Biochemist: Which surface of the target does this minibinder cover? The target is a MarR family DNA-binding transcriptional regulator from Rhodobacterales.

Target sequence: MPDTLLIGQIGYQIARTNRQLELDLEARLKPLSLSVDQFRILRCLGENGRLPMGELASSVFVEPANLTKIIDRMTSENLVMRVPDDKDRRRVLVTLAPEGTAKNATLDPIIREHDAYARDVLAAEDGDPLRRLLAGIKASG

Starting binder sequence: MTREELEQFIMELARETLESGRKNGNEEQVEESFRVQAKNMARYYGFSEEIGLAAFEKYLALQ

Predicted complex (target, then binder):
Amino acid sequence: MPDTLLIGQIGYQIARTNRQLELDLEARLKPLSLSVDQFRILRCLGENGRLPMGELASSVFVEPANLTKIIDRMTSENLVMRVPDDKDRRRVLVTLAPEGTAKNATLDPIIREHDAYARDVLAAEDGDPLRRLLAGIKASG
Amino acid sequence: MTREELEQFIMELARETLESGRKNGNEEQVEESFRVQAKNMARYYGFSEEIGLAAFEKYLALQ
Repeated sequence: MPDTLLIGQIGYQIARTNRQLELDLEARLKPLSLSVDQFRILRCLGENGRLPMGELASSVFVEPANLTKIIDRMTSENLVMRVPDDKDRRRVLVTLAPEGTAKNATLDPIIREHDAYARDVLAAEDGDPLRRLLAGIKASG
Repeated sequence: MTREELEQFIMELARETLESGRKNGNEEQVEESFRVQAKNMARYYGFSEEIGLAAFEKYLALQ
């Protein structure tokens, strides 16, 4: 297949595949009333603890202005909360609220099911070659 | 984190949060949500929920 045609371009193939994976994740999250962005925020905070807004935005690939709106909504739903930084009490960090911690704890089965779906879509039985390839991709900052 | 530092943080955040709620026209919902947040903030630092709630109620009384 010529790589200059749209469907032969690596960038297009990655984008098409990512759209398919995100649609699957969206469907799995819908019964929990979570968006993909909210899911990633819960996971990121669960793994890293409390974070400033800028670091959280970078980690979940959301523009800072848009992240503020998402965090405000999640705060009104009692999933996350703002706390002072221990090192500078005037700095504000974001962390999981108790209901967010509880909801995050229910997500492991969804993660496993979605990862199995992703392996099937990518024809990657154990995922080692795919994970190794993806781990080699440098992040642009 | 001292009790006084927590109370000051809660009162400062309440001011910002309720100001945003006034602009968006959902003050009652924001106020009730903030009571839950104040309780959670207190628990996060090892204080009783009543300390967090009292800080918010103190802010409201000063308005």

Structural biologist: Mainly the strand from Met81 to Pro84, with neighboring loops and helices. From the binder's first helix, Phe9 and Leu13 lie on that strand and Glu5 pairs with target Arg89. From the second, Tyr44 and Tyr45 also cover the strand, while Val36, Gln37 and Asn40 meet target Asn78, Thr75 and Pro98. All structures and binding effects here are computed, not measured.

Biochemist: What does Val36Met do in the second helix?

Structural biologist: It is predicted to leave binding about the same, so the starting design remains our baseline. Valine rests against target Asn78, whereas the longer methionine only grazes it and finds no new partner.

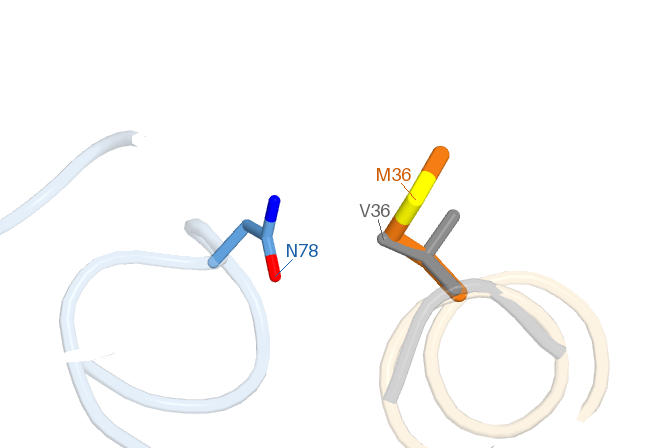
Val36Met beside target Asn78, with the old side chain gray, the new one orange and target residues blue. Only one of the repeated predictions is pictured each time, with dashes for its possible hydrogen bonds; a bond that most other predictions lack is treated as absent in the text.

Biochemist: And Met1Glu + Gln37Arg + Tyr44Trp?

Structural biologist: That variant is computed to be unfavorable and is dropped. In the baseline, Met1 touches target Pro84 and Arg89, Gln37 meets Thr75, and Tyr44 hydrogen-bonds to target Arg50 while covering Met81, Val83 and Thr95. Tryptophan lacks tyrosine's hydroxyl, but the variant has no reliable pose, and no single mutation can be blamed.

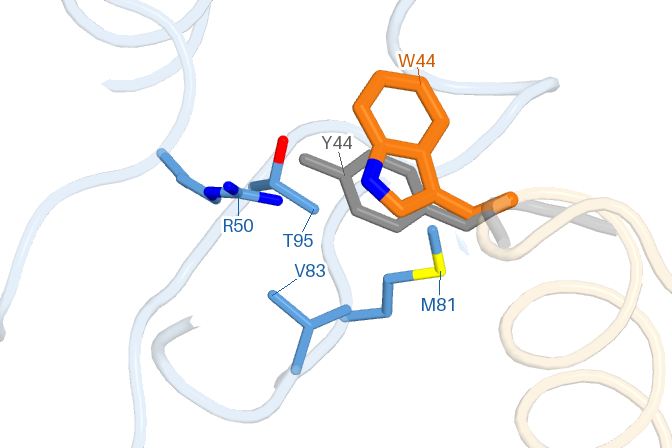
Tyr44Trp laid onto the baseline pose, with target Arg50, Met81, Val83 and Thr95.

Biochemist: What about Glu5Arg in the first helix?

Structural biologist: It is predicted to improve binding greatly and becomes the baseline. The salt bridge to target Arg89 disappears, but arginine hydrogen-bonds to the backbone of target Asp85 and Asp86 and lies against Asp86 and Arg89. Binder Met1 and Tyr45 also reach Asp86, and Tyr45 bonds to target Arg50. These gains plausibly outweigh having two positive charges close together.

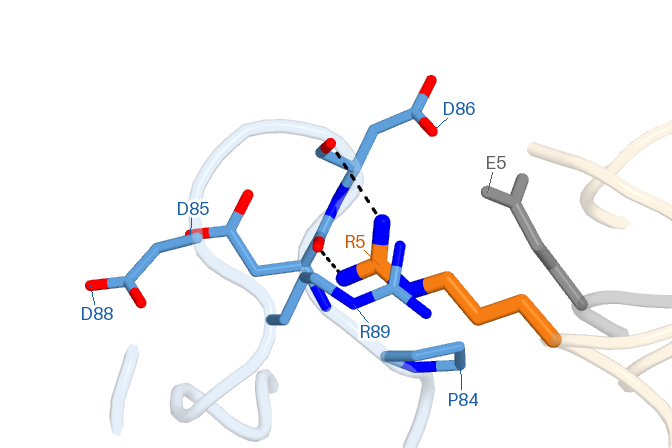
Glu5Arg with target Pro84, Asp85, Asp86, Asp88 and Arg89.

Biochemist: How does Phe9Gln + Gln29Leu + Val36Asn fare?

Structural biologist: The combination is computed to be favorable and is carried forward. The binder shifts position. Phe9 covered target Arg82, Val83, Pro84 and Val92, while Gln9 keeps only Pro84. In the second helix, Leu29 reaches target Asp72 and Arg73, where glutamine had no stable contact, and Asn36 hydrogen-bonds to the backbone of target Thr75 and Ser76.

Binder Val30 and Ser33 settle onto that same target helix, while Met1 loses target Pro84 and Asp86, and Arg5 its bond to Asp85. Better coverage of the helix may explain the gain, though the credit is shared.

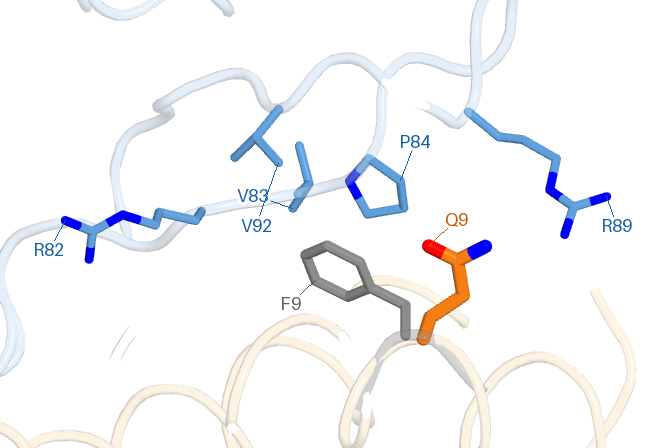
Phe9Gln with target Arg82, Val83, Pro84, Arg89 and Val92.

Biochemist: What happens with Gln9Tyr + Thr17Val + Leu29Glu?

Structural biologist: They are predicted to impair binding, so the baseline stands. Tyr9 adds target Arg89 to its Pro84 contact, and Val17 rests on target Arg82, which threonine only brushed. However, Glu29 loses target Asp72 and Arg73, and binder Val30 also leaves Asp72. Repulsion between the two carboxylates is one possible cause.

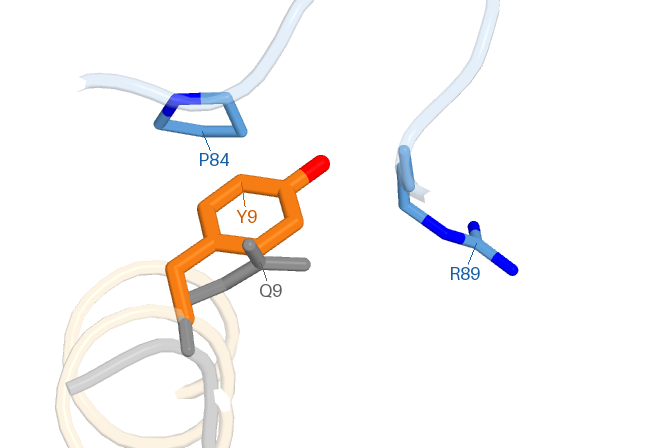
Gln9Tyr with target Pro84 and Arg89.

Biochemist: And Arg43Lys in the second helix?

Structural biologist: Predicted binding is essentially unchanged, and arginine stays. Both side chains are positive, and both merely skim target Pro98.

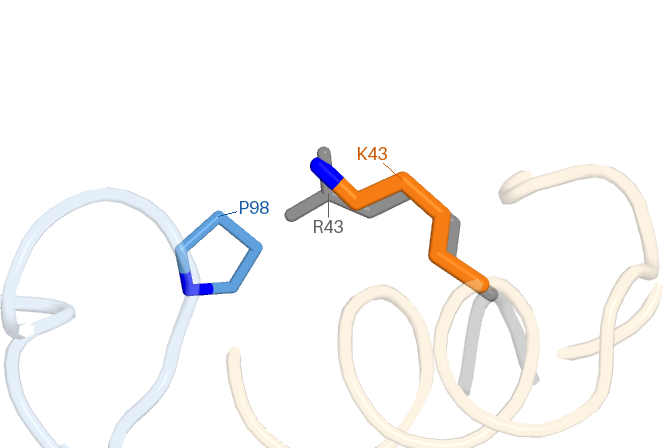
Arg43Lys beside target Pro98.

Biochemist: What does Asn36Ile do?

Structural biologist: It is computed to be strongly unfavorable, so asparagine is kept. Isoleucine touches target Ser76 and Asn78, but its hydrocarbon side chain cannot reproduce the hydrogen bonds to the Thr75 and Ser76 backbone. I infer that, in this pose, the end of that target helix needs a polar partner.

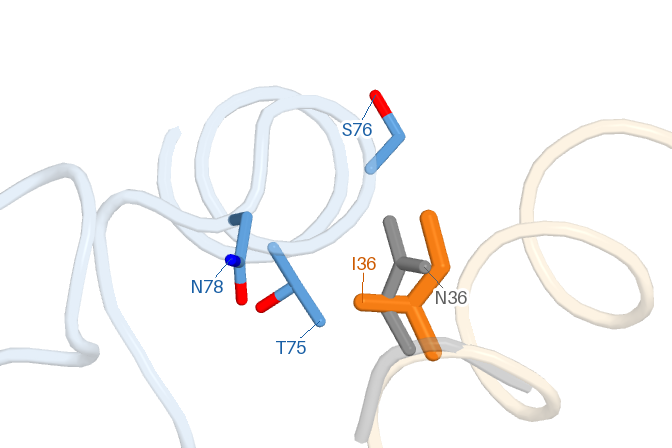
Asn36Ile with target Thr75, Ser76 and Asn78.

Biochemist: And Ser33Phe, one helical turn away?

Structural biologist: This is predicted to impair binding severely and is discarded. Serine fits closely against target Thr75 and Ser76. With phenylalanine, no trustworthy complex emerges, perhaps because there is too little room between the helices for a ring.

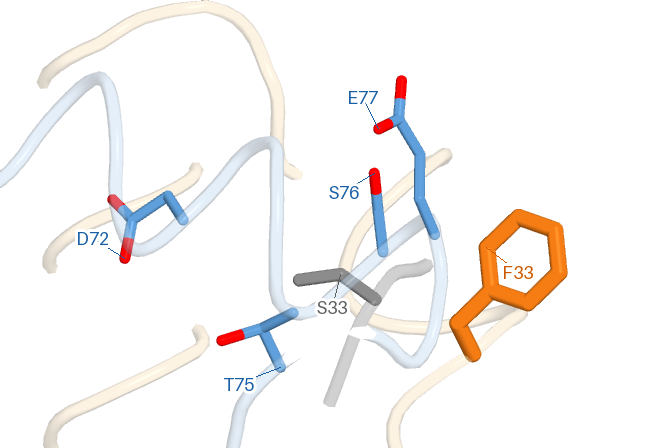
Ser33Phe with target Asp72, Thr75, Ser76 and Glu77.

Biochemist: What about Arg5Glu, restoring the original residue?

Structural biologist: The reversal is predicted to improve binding and enters the baseline. Arg5 no longer has its backbone hydrogen bonds, yet still sits near positive target Arg89. Glutamate replaces that repulsion with a salt bridge. The preferred charge apparently depends on the pose, which has shifted since arginine came in.

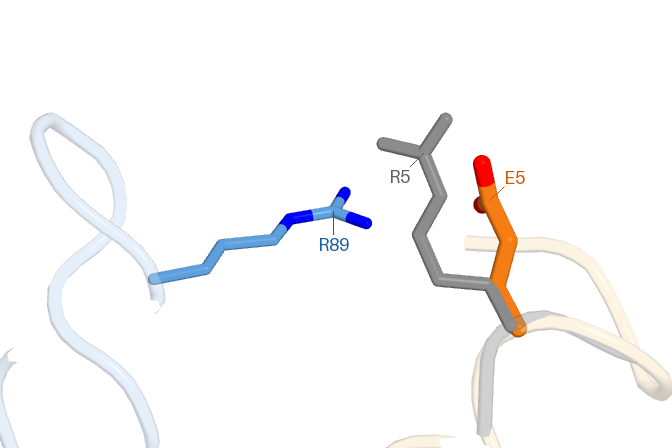
Arg5Glu beside target Arg89.

Biochemist: How does Met1Glu + Ser20Asn + Met41Ile compare?

Structural biologist: It is computed to be highly unfavorable, and none of it is kept. Met1 and Ser20 only graze target Arg89 and Thr68, whereas Met41 lies against target Pro84. Branched isoleucine might fit there poorly, but without a dependable pose the cause remains open.

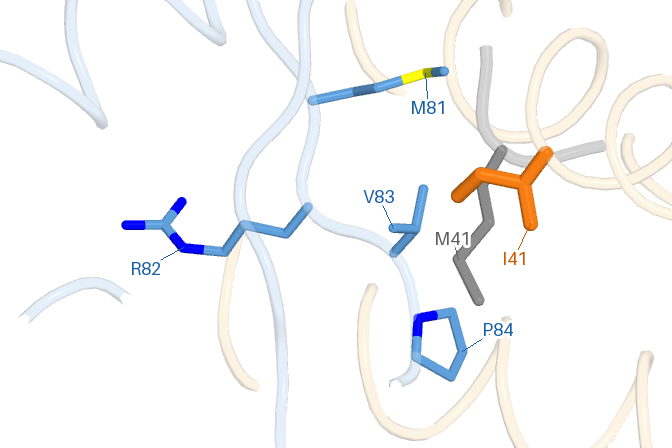
Met41Ile with target Met81, Arg82, Val83 and Pro84.

Biochemist: And Met1Ile + Asn40Arg?

Structural biologist: The pair is predicted to impair binding sharply, leaving the baseline in place. Met1 is peripheral, but Asn40 now hydrogen-bonds to target Asn78 and touches Met81. A long, charged arginine may not suit that space, although the variant cannot be placed reliably and neither mutation is isolated.

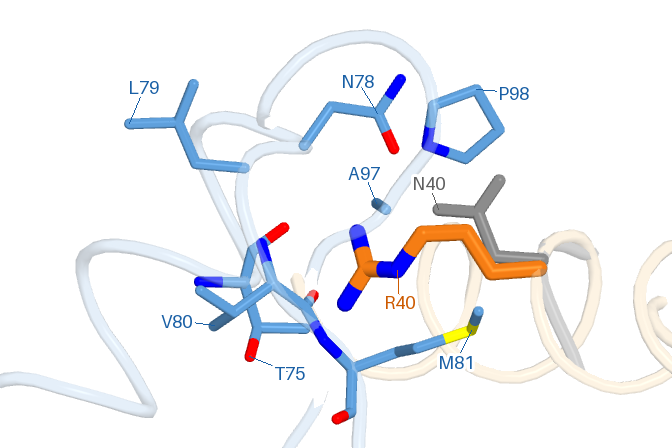
Asn40Arg laid onto the baseline pose, with target residues including Asn78, Met81 and Pro98.

Biochemist: What comes of Leu13Tyr + Val30Ile + Tyr44Gln?

Structural biologist: These are computed to be very unfavorable and are set aside. In the baseline, Leu13 contacts target Arg82 and Val92, Val30 meets Asp72, and Tyr44 covers Met81 and Val83 while bonding to target Arg50. Enlarging the first two or removing the ring from the third could each matter, and there is no credible pose to distinguish them.

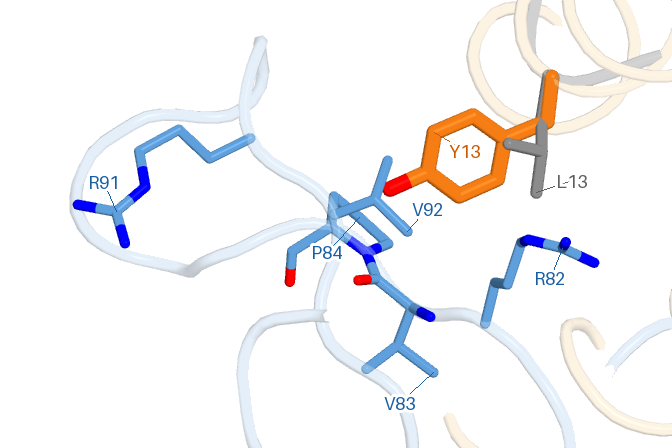
Leu13Tyr laid onto the baseline pose, with target Arg82, Val83, Pro84, Arg91 and Val92.

Biochemist: What about Leu29Val + Arg43Leu?

Structural biologist: Together they are predicted to impair binding, so neither stays. Shorter Val29 loses leucine's contact with target Arg73, and Leu43 loses a faint touch on target Pro98. Reach at position 29 may matter, but the simultaneous loss of a positive charge clouds that reading.

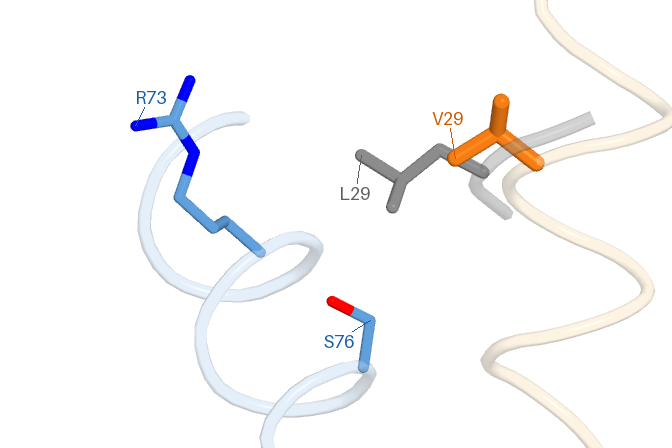
Leu29Val with target Arg73 and Ser76.

Biochemist: And Glu5Tyr?

Structural biologist: It is computed to be unfavorable, and glutamate remains. Tyrosine lies against target Arg89 and hydrogen-bonds to it, but a neutral partner seems to be worth less here than the salt bridge.

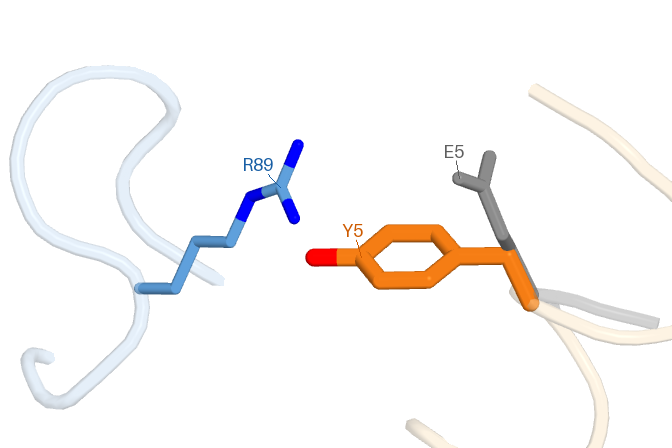
Glu5Tyr beside target Arg89.

Biochemist: How does Thr17Ser + Arg43Lys fare?

Structural biologist: This variant is predicted to improve binding and becomes the baseline. In the first helix, Ser17 gives up threonine's glancing contacts with target Asp72 and Arg82, while Lys43 skims target Pro98 as arginine did. Arg43Lys alone was neutral on an earlier baseline, which points toward Thr17Ser or the pairing. The contacts don't explain the gain.

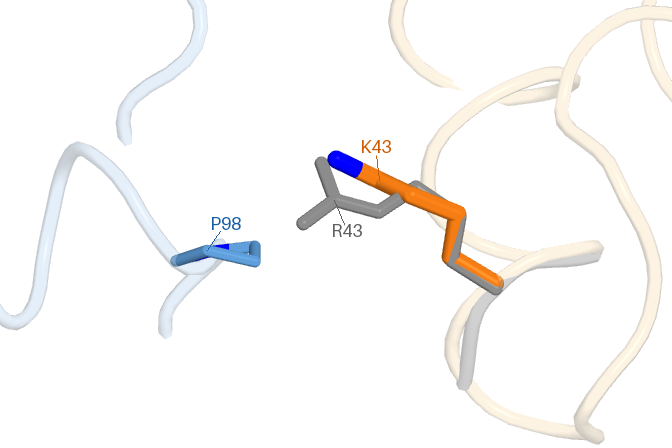
Arg43Lys with target Pro98.

Biochemist: What does Asn26Tyr do in the second helix?

Structural biologist: It is computed to be roughly neutral and isn't adopted. Asparagine hardly reaches target Asp72, while tyrosine rests on both Lys69 and Asp72. Binder Asn24 and Val30 lose their respective contacts with those residues, so the ring appears to trade one set of contacts for another.

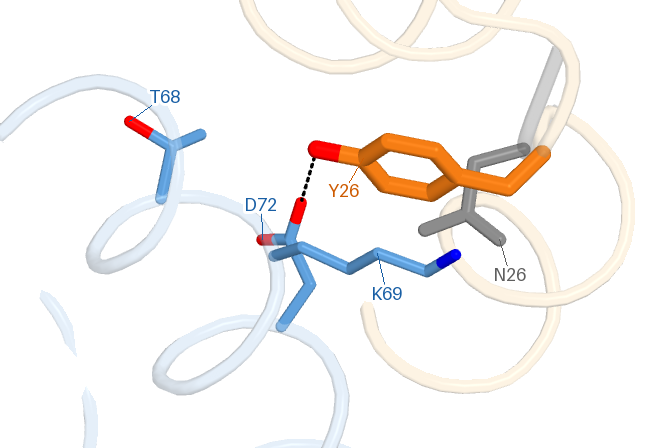
Asn26Tyr with target Thr68, Lys69 and Asp72.

Biochemist: And Ser20Ala + Leu29His + Gln37Met?

Structural biologist: They are predicted to impair binding greatly, and the baseline holds. Ser20 only brushes target Thr68, and Leu29 contacts Arg73. Gln37 now lies against target Met81 and Arg82 and hydrogen-bonds to the Arg82 backbone. Methionine lacks the amide for that bond, though three mutations and an uncertain pose prevent assigning blame.

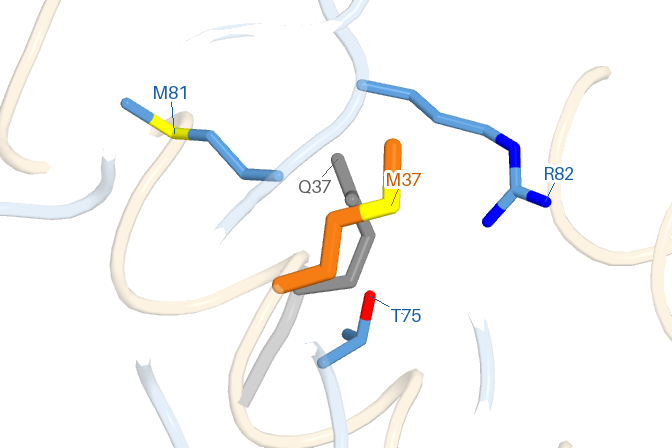
Gln37Met laid onto the baseline pose, with target Thr75, Met81 and Arg82.

Biochemist: What about Gln37Phe + Ala42Ser + Leu53Arg?

Structural biologist: That set is computed to be strongly unfavorable and is rejected. Binder Ala42 and third-helix Leu53 have no lasting target contacts, while phenylalanine cannot make Gln37's bond to the target backbone. Losing that bond is a plausible cause, but no convincing pose emerges, and the other mutations could disturb the binder's fold.

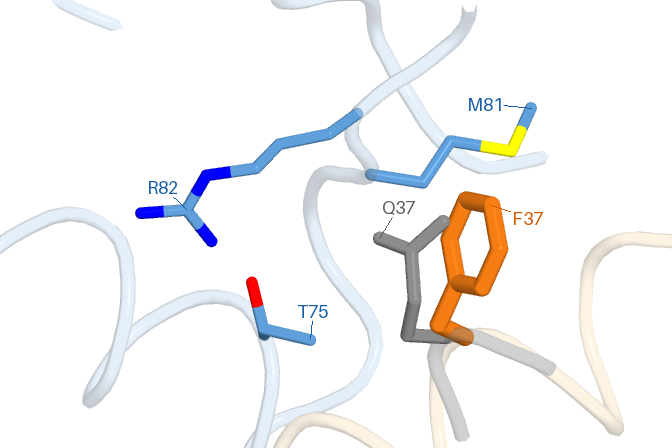
Gln37Phe laid onto the baseline pose, with target Thr75, Met81 and Arg82.

Biochemist: Which design comes out best overall?

Structural biologist: The one carrying Phe9Gln + Thr17Ser + Gln29Leu + Val36Asn + Arg43Lys. It is predicted to bind far better than the start, with a confidently modelled interface.

Final binder sequence: MTREELEQQIMELARESLESGRKNGNEELVEESFRNQAKNMAKYYGFSEEIGLAAFEKYLALQ

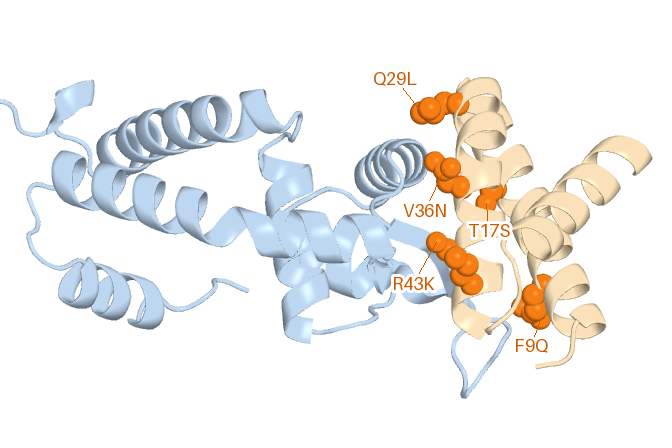
The final complex, with the target pale blue, the binder pale orange and side chains that differ from the start as orange spheres.

Biochemist: So what does this target want from a binder?

Structural biologist: The predictions favor a second helix that spans the target's helix and strand. Single mutations give the clearest guidance: an amide at binder position 36 for the target's Thr75 and Ser76 backbone, and a small residue at 33. In the first helix, they favor glutamate at 5 opposite target Arg89, given the final pose.

Combined mutations more tentatively support Gln37 for the target's Arg82 backbone, Asn40 for Asn78, and Tyr44 for target Arg50, Met81 and Val83. Nonpolar binder Leu13, Leu29, Val30 and Met41, along with Tyr45, supply the surrounding packing.

The predictions argue against a bulky ring at 33, against replacing the hydrogen-bonding amides with hydrophobic or long charged side chains, and against placing a positive charge beside target Arg89 without compensating hydrogen bonds.